Antibody side chains at a mixed polar and hydrophobic site on Vsr endonuclease

A surface that mixes exposed hydrophobic side chains with amides and charges of both signs poses an awkward problem: a binder has to cover the greasy parts without burying polar groups unpartnered. The target here, very short patch repair endonuclease from Alphaproteobacteria, presented such a surface to an antibody Fv. All structures and binding outcomes below came from computational prediction, not measurement.

Target sequence: MRSCRSELMSRVRSKDTKIEIAVRKLAHRLGYRFRTNVAKLPGKPDVVFPRFNTALFVHGCFWHGHSCEKGRLPKTNASFWAEKIETTKIRDRRNARELEDLGWRVFELWECQLKDEAQTIDFLKTILRR

Starting Fv: VH: QVQLQESGPGLVKPSETLSLTCTVSGFSVGTSFLHWVRQAPGKGLEWLGVIYSNTYQNYNTPFTSRLTISVDTSKNQFSLKLSSVTAADTAVYYCARQEDGALAHWGQGTLVTVSS VL: EIVLTQSPDFQSVTPKEKVTITCRASQSVDNELHWYQQKPDQSPKLLIKHTSTLLSGIPSRFSGSGSGTDFTLTINSLEAEDAATYYCQQSDSDSYTFGQGTKLEIK

In silico complex, binder last:
Amino acid sequence: MRSCRSELMSRVRSKDTKIEIAVRKLAHRLGYRFRTNVAKLPGKPDVVFPRFNTALFVHGCFWHGHSCEKGRLPKTNASFWAEKIETTKIRDRRNARELEDLGWRVFELWECQLKDEAQTIDFLKTILRR
Amino acid sequence: QVQLQESGPGLVKPSETLSLTCTVSGFSVGTSFLHWVRQAPGKGLEWLGVIYSNTYQNYNTPFTSRLTISVDTSKNQFSLKLSSVTAADTAVYYCARQEDGALAHWGQGTLVTVSS
Amino acid sequence: EIVLTQSPDFQSVTPKEKVTITCRASQSVDNELHWYQQKPDQSPKLLIKHTSTLLSGIPSRFSGSGSGTDFTLTINSLEAEDAATYYCQQSDSDSYTFGQGTKLEIK
Repeated sequence: MRSCRSELMSRVRSKDTKIEIAVRKLAHRLGYRFRTNVAKLPGKPDVVFPRFNTALFVHGCFWHGHSCEKGRLPKTNASFWAEKIETTKIRDRRNARELEDLGWRVFELWECQLKDEAQTIDFLKTILRR
Repeated sequence: QVQLQESGPGLVKPSETLSLTCTVSGFSVGTSFLHWVRQAPGKGLEWLGVIYSNTYQNYNTPFTSRLTISVDTSKNQFSLKLSSVTAADTAVYYCARQEDGALAHWGQGTLVTVSS
Repeated sequence: EIVLTQSPDFQSVTPKEKVTITCRASQSVDNELHWYQQKPDQSPKLLIKHTSTLLSGIPSRFSGSGSGTDFTLTINSLEAEDAATYYCQQSDSDSYTFGQGTKLEIK
């Protein structure tokens, strides 16, 4: 029998997959060549643009603990969720440092930012013009 | 409604650090490219730099050794620090928000005078 | 650095006349060229983005054209309220630059 925590985790992972796909579709539509699933890179960035030496992480606001409204902790089991999210934040920071040490430019794009398609397009064009 | 407003001291002594804050509303400071632009009295617009969240900054070349732009997400603000100022740094300072590559939203500007 | 050179630096103009301001880039900026209007003691106001796209609320007498290195802002029938300084700006590079400005006065 699945716990309430297991169901919540399943829903968060499903939403994160959808936002990753949305970003990749936009990058493709704009004509940018990218790779996914580059296993040798720290943290396995969601989208990699080799021509621009750029790694992009697409973060769900809840799971990665964004400061926006969607990053708020659940009232139930707040200590448990705070620890889980802090562990994720520490891993995110470590992965970014490792990628930067390897010479990659590292960017984060948050779920709450994806609601505005024009702003997401502006973001991709801005980071990929160098 | 997107709004930006600059604040900080209007007078700074030579050799000290000019420090300004831009308070934003209608959007989160961490979700846009945010710029500083200045204008010396009677002169044109001069781009100083841009920031996106904690992961990207780029500064106009003459300012790379003196300029720091930073974001405070908890206060919904971003800031400028310009060290070792001289009279040549006297200007109106604007913060601005990027849309579609262009600077679509501007603060009202704040005059900073560098004088003994 | 991409240098933007505007012409003229200053122009005294009669209402209802057509005004043309040019902006020349030291290298191609594709269509990443934007135009701003600044009235005395005011913040700059974005008029046109990406060479020719008029922002909402900007009068239709304003238009932009050009590509690559040569760009033009046109005011087809000047009104008194158009007295201002006009700037071009490029966003093709990581480092933004502005033209030196063109001041229009009413005569």

HC and LC mark the antibody's heavy and light chains, each numbered sequentially. Residues with no chain label belong to the target.

Round 1 combined HC Phe33 to Ser with LC Ser91 to Asp, and the predicted call was far worse. In CDR-H1, HC Phe33 had rested against helical Phe123 and Thr126, while LC Ser91 in CDR-L3 made a backbone hydrogen bond to Arg129. The variant could not be placed reliably. Lost hydrophobic bulk was a plausible cause, though the mutations were not separated.

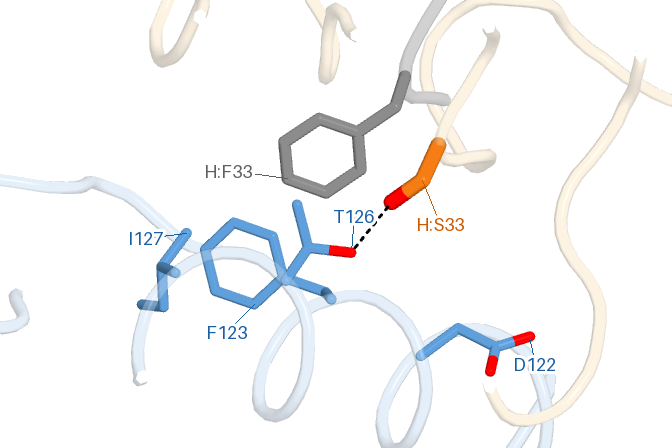
HC Phe33 to Ser near Phe123 and Thr126, with the old side chain gray, the new one orange and target residues blue. Only one of the repeated predictions is pictured each time, with dashes for its possible hydrogen bonds; the text follows the consensus of the predictions, so the two can differ.

Round 2 tried HC Glu99 to Arg, HC Asp100 to His and LC Ser91 to Glu, which gave much looser predicted binding than the start. In CDR-H3, HC Glu99 had grazed Asp122 and the HC Asp100 backbone had bonded to it. No dependable complex emerged to explain the drop, and the start remained the working design.

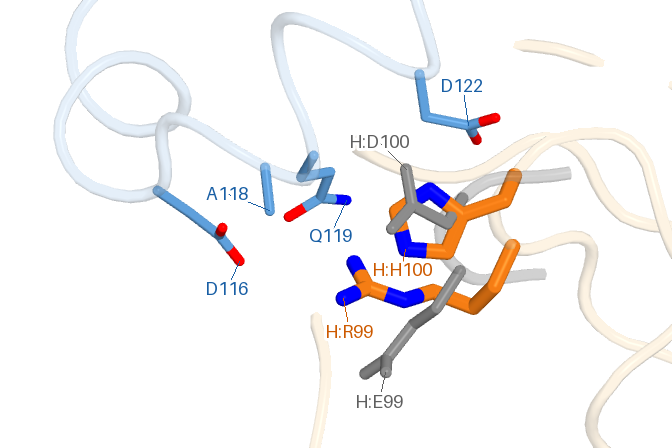
HC Glu99 to Arg and HC Asp100 to His near Asp116, Gln119 and Asp122.

In round 3, the consequence of HC Gly101 to Leu was stronger predicted binding. This CDR-H3 position kept its backbone bond to Asp122 and now packed against Lys125 and Thr126, while HC Asp100 gained a salt bridge to Lys125. Leucine probably covered helix surface that glycine had left bare. It was carried forward.

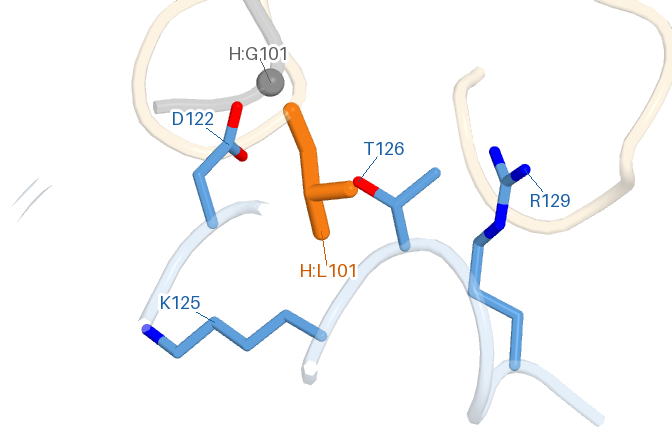
HC Gly101 to Leu beside Asp122, Lys125 and Thr126.

In round 4, HC Tyr52 to Ile, HC Arg97 to Asn and LC Ser93 to His made the modelled binding far worse. In CDR-H2, isoleucine still touched Phe123 but lost tyrosine's hydrogen bond and packing with Gln113. HC Asn97 gave up faint CDR-H3 contacts with Asp116 and Gln119, and HC Ser32 lost its bond to Gln119. LC His93 kept a backbone bond to Arg129 and added packing against Arg130, apparently too little to compensate.

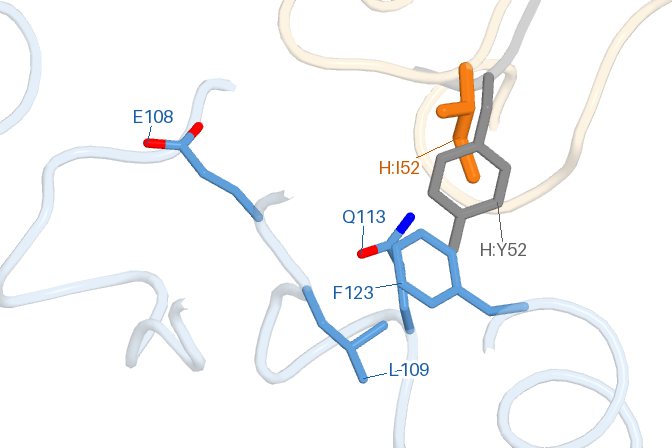
HC Tyr52 to Ile near Leu109, Gln113 and Phe123.

Round 5 paired HC Asn54 to Asp with HC Gln98 to Arg, and the computed verdict was far better. HC Asn54 in CDR-H2 had lacked a steady partner, whereas aspartate hydrogen-bonded to His66 and Trp110 and packed against the latter. In CDR-H3, arginine replaced a hydrogen bond to Asp122 with a salt bridge, kept the bond to Thr126 and added a backbone bond to Gln119, although it lay near positive Arg129. Nearby, HC Gly30 and HC Tyr52 lost their bonds to Gln113. Either mutation could have driven the gain, and both entered the working design.

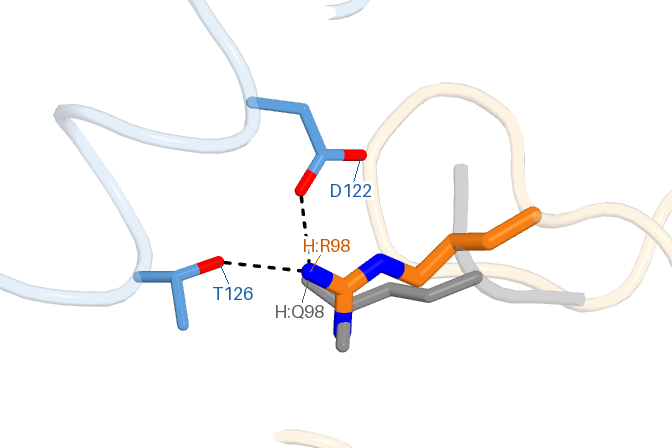
HC Gln98 to Arg beside Asp122 and Thr126.

As for round 6, HC Thr31 to Phe with LC Asp94 to Ala was predicted to bind much more loosely. HC Thr31 in CDR-H1 had lain against Gln113 and Lys115, and LC Asp94 in CDR-L3 had formed a salt bridge with Arg129. Without a trustworthy pose, crowding by the ring and loss of the charge pair remained guesses.

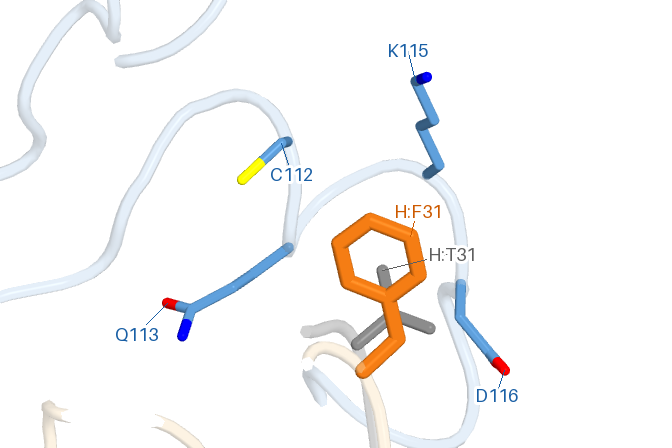
HC Thr31 to Phe near Gln113 and Lys115.

In round 7, the result of HC Tyr52 to His, HC Asp54 to Leu and HC Arg97 to Asn was greatly weakened predicted binding. The tyrosine had touched Leu109, Gln113 and Phe123, the aspartate had bonded to His66 and Trp110, and the arginine had by now paired with Asp116. The new geometry was uncertain, but leucine's side chain could not hydrogen-bond and asparagine carried no charge.

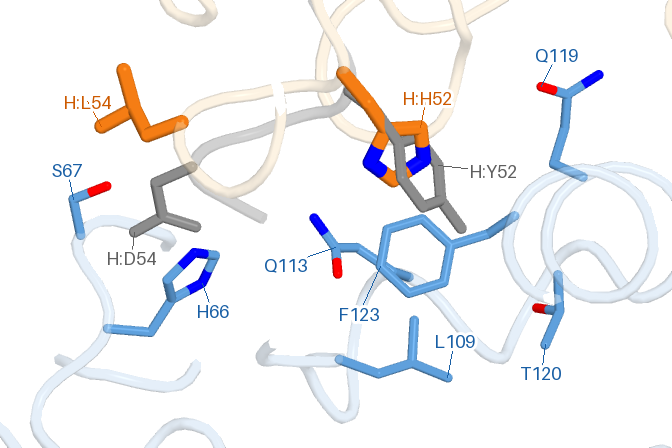
HC Tyr52 to His and HC Asp54 to Leu near His66, Gln113 and Phe123.

In round 8, HC Arg98 to Gln and LC Glu32 to Asp made the Fv bind worse in the prediction. Glutamine hydrogen-bonded to Asp122 and Thr126 but lacked the salt bridge and the backbone bond to Gln119. Neither residue at LC position 32, in CDR-L1, held a steady contact, so the HC mutation seemed the likelier cause.

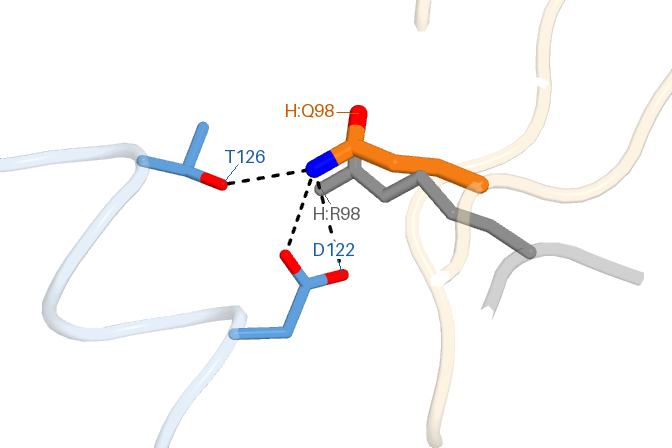
HC Arg98 to Gln beside Asp122 and Thr126.

Round 9 brought HC Tyr52 to Asp, HC Asp54 to Arg and LC Ser93 to Met, and the predicted call was far worse. No convincing pose was found. Putting a charge where tyrosine had met Leu109 and Phe123 may have hurt, as may reversing the charge beside His66 and Trp110. LC Ser93 had bonded to Arg129 only through its backbone.

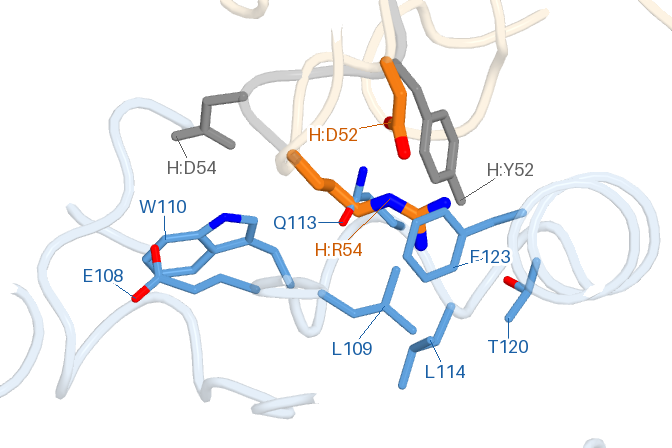
HC Tyr52 to Asp and HC Asp54 to Arg, overlaid on the earlier design's pose, near Leu109, Trp110 and Phe123.

For round 10, HC Phe33 to Leu, HC Arg98 to Gln and LC Asp30 to Glu gave tighter predicted binding. Leucine retained phenylalanine's packing against Asp122, Phe123 and Thr126. Glutamine surrendered the salt bridge but removed the positive charge near Arg129 and, unlike in round 8, kept the backbone bond to Gln119. LC position 30 in CDR-L1 had no stable contact before or after, while HC Tyr56 gained packing against Phe123 and Ile127. The best residue at HC position 98 may therefore have depended on its neighbours. All three mutations were kept.

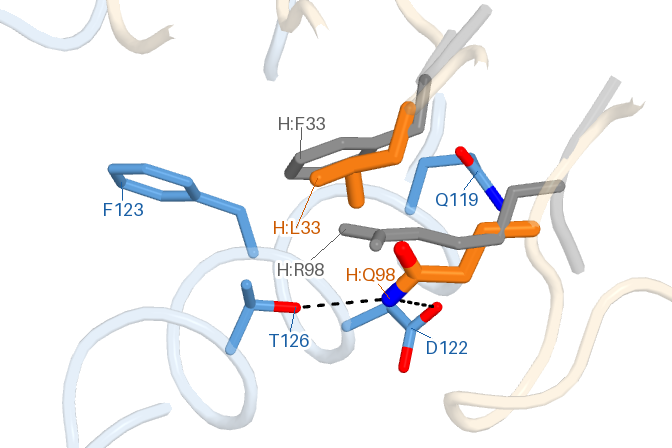
HC Phe33 to Leu and HC Arg98 to Gln near Gln119, Asp122, Phe123 and Thr126.

In round 11, LC Ser91 to Lys roughly preserved the predicted binding. Lysine kept the backbone bond to Arg129, bonded to the Thr126 backbone and packed against both, while HC Leu33 lost touch with Thr126. The cost of confining a flexible, charged side chain may have cancelled the gains. The working design stayed as it was.

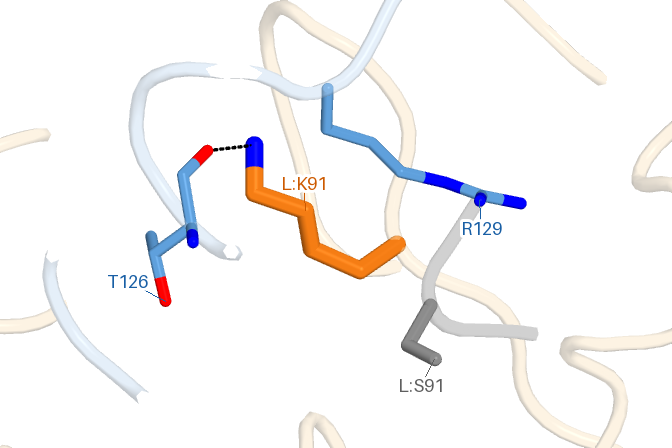
LC Ser91 to Lys beside Thr126 and Arg129.

In round 12, HC Ser53 to Pro, HC Leu101 to Val and LC Asp92 to Ser made little difference to modelled binding. The shorter valine lost the packing with Lys125 and Thr126, and LC Ser92 in CDR-L3 gave up a salt bridge to Arg130. Proline in CDR-H2 turned a glancing contact with Gln113 into a backbone bond, perhaps offsetting those losses. None was adopted.

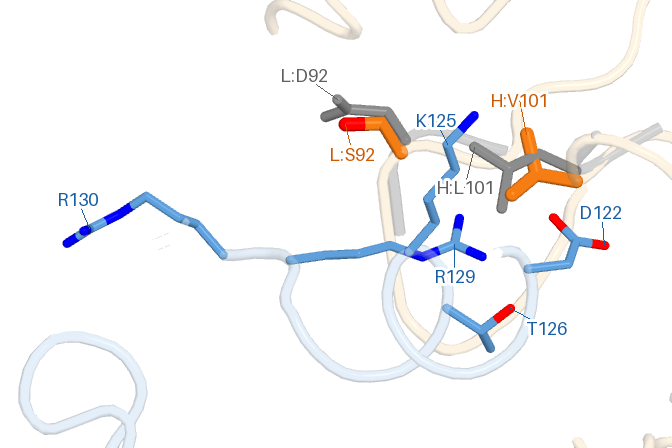
HC Leu101 to Val and LC Asp92 to Ser near Lys125, Thr126 and Arg130.

Round 13 tested HC Tyr56 to Phe, and the computed call was no real difference. Both rings reached from CDR-H2 to Phe107, Phe123, Thr126 and Ile127, suggesting that the hydroxyl contributed little. Tyrosine stayed.

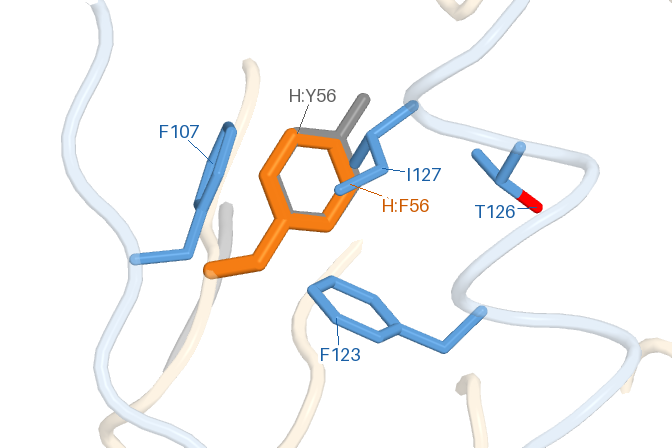
HC Tyr56 to Phe among Phe107, Phe123, Thr126 and Ile127.

In round 14, HC Tyr52 to Ile alone was predicted to bind more loosely. Isoleucine held on to Phe123 but lost Leu109 and Gln113, so the ring's reach seemed to matter beyond simple hydrophobicity.

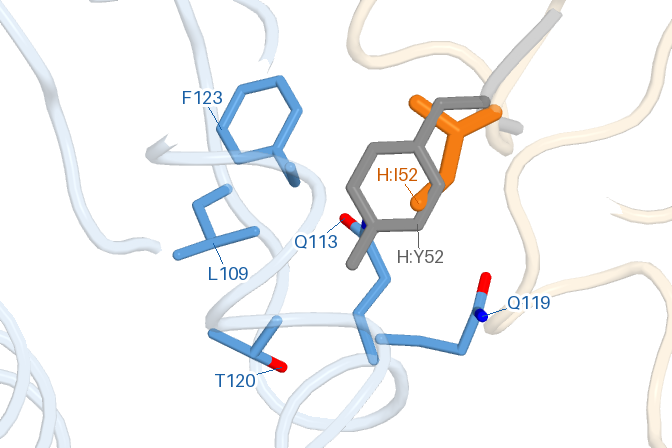
HC Tyr52 to Ile beside Leu109, Gln113 and Phe123.

The best design overall came from round 10, with far better predicted binding than the start. Its net mutations were HC Phe33 to Leu, HC Asn54 to Asp, HC Gly101 to Leu and LC Asp30 to Glu.

Final Fv: VH: QVQLQESGPGLVKPSETLSLTCTVSGFSVGTSLLHWVRQAPGKGLEWLGVIYSDTYQNYNTPFTSRLTISVDTSKNQFSLKLSSVTAADTAVYYCARQEDLALAHWGQGTLVTVSS VL: EIVLTQSPDFQSVTPKEKVTITCRASQSVENELHWYQQKPDQSPKLLIKHTSTLLSGIPSRFSGSGSGTDFTLTINSLEAEDAATYYCQQSDSDSYTFGQGTKLEIK

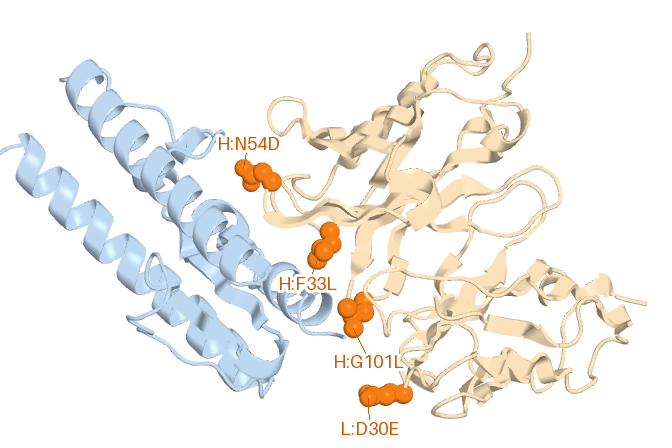
The final complex, with the target pale blue, the binder pale orange and side chains that differ from the start as orange spheres.

Overall, the predictions favored hydrophobic cover around Phe123 and Thr126: tyrosine at HC 52, either tyrosine or phenylalanine at HC 56, and leucine at HC 33 and HC 101, with valine tolerated at the latter in one combination. Around that core they favored matched polar groups, namely HC Asp54 facing His66 and Trp110, HC Arg97 facing Asp116, and glutamine or arginine at HC 98, depending on context, spanning Asp122 and Thr126. The clearest things to avoid were isoleucine at HC 52 and glycine at HC 101. Serine at HC 33, a bulky ring at HC 31, acids at LC 91 and leucine or arginine at HC 54 also looked risky, though each was tested only alongside other mutations. Extra LC contacts near Arg129 brought no predicted gain.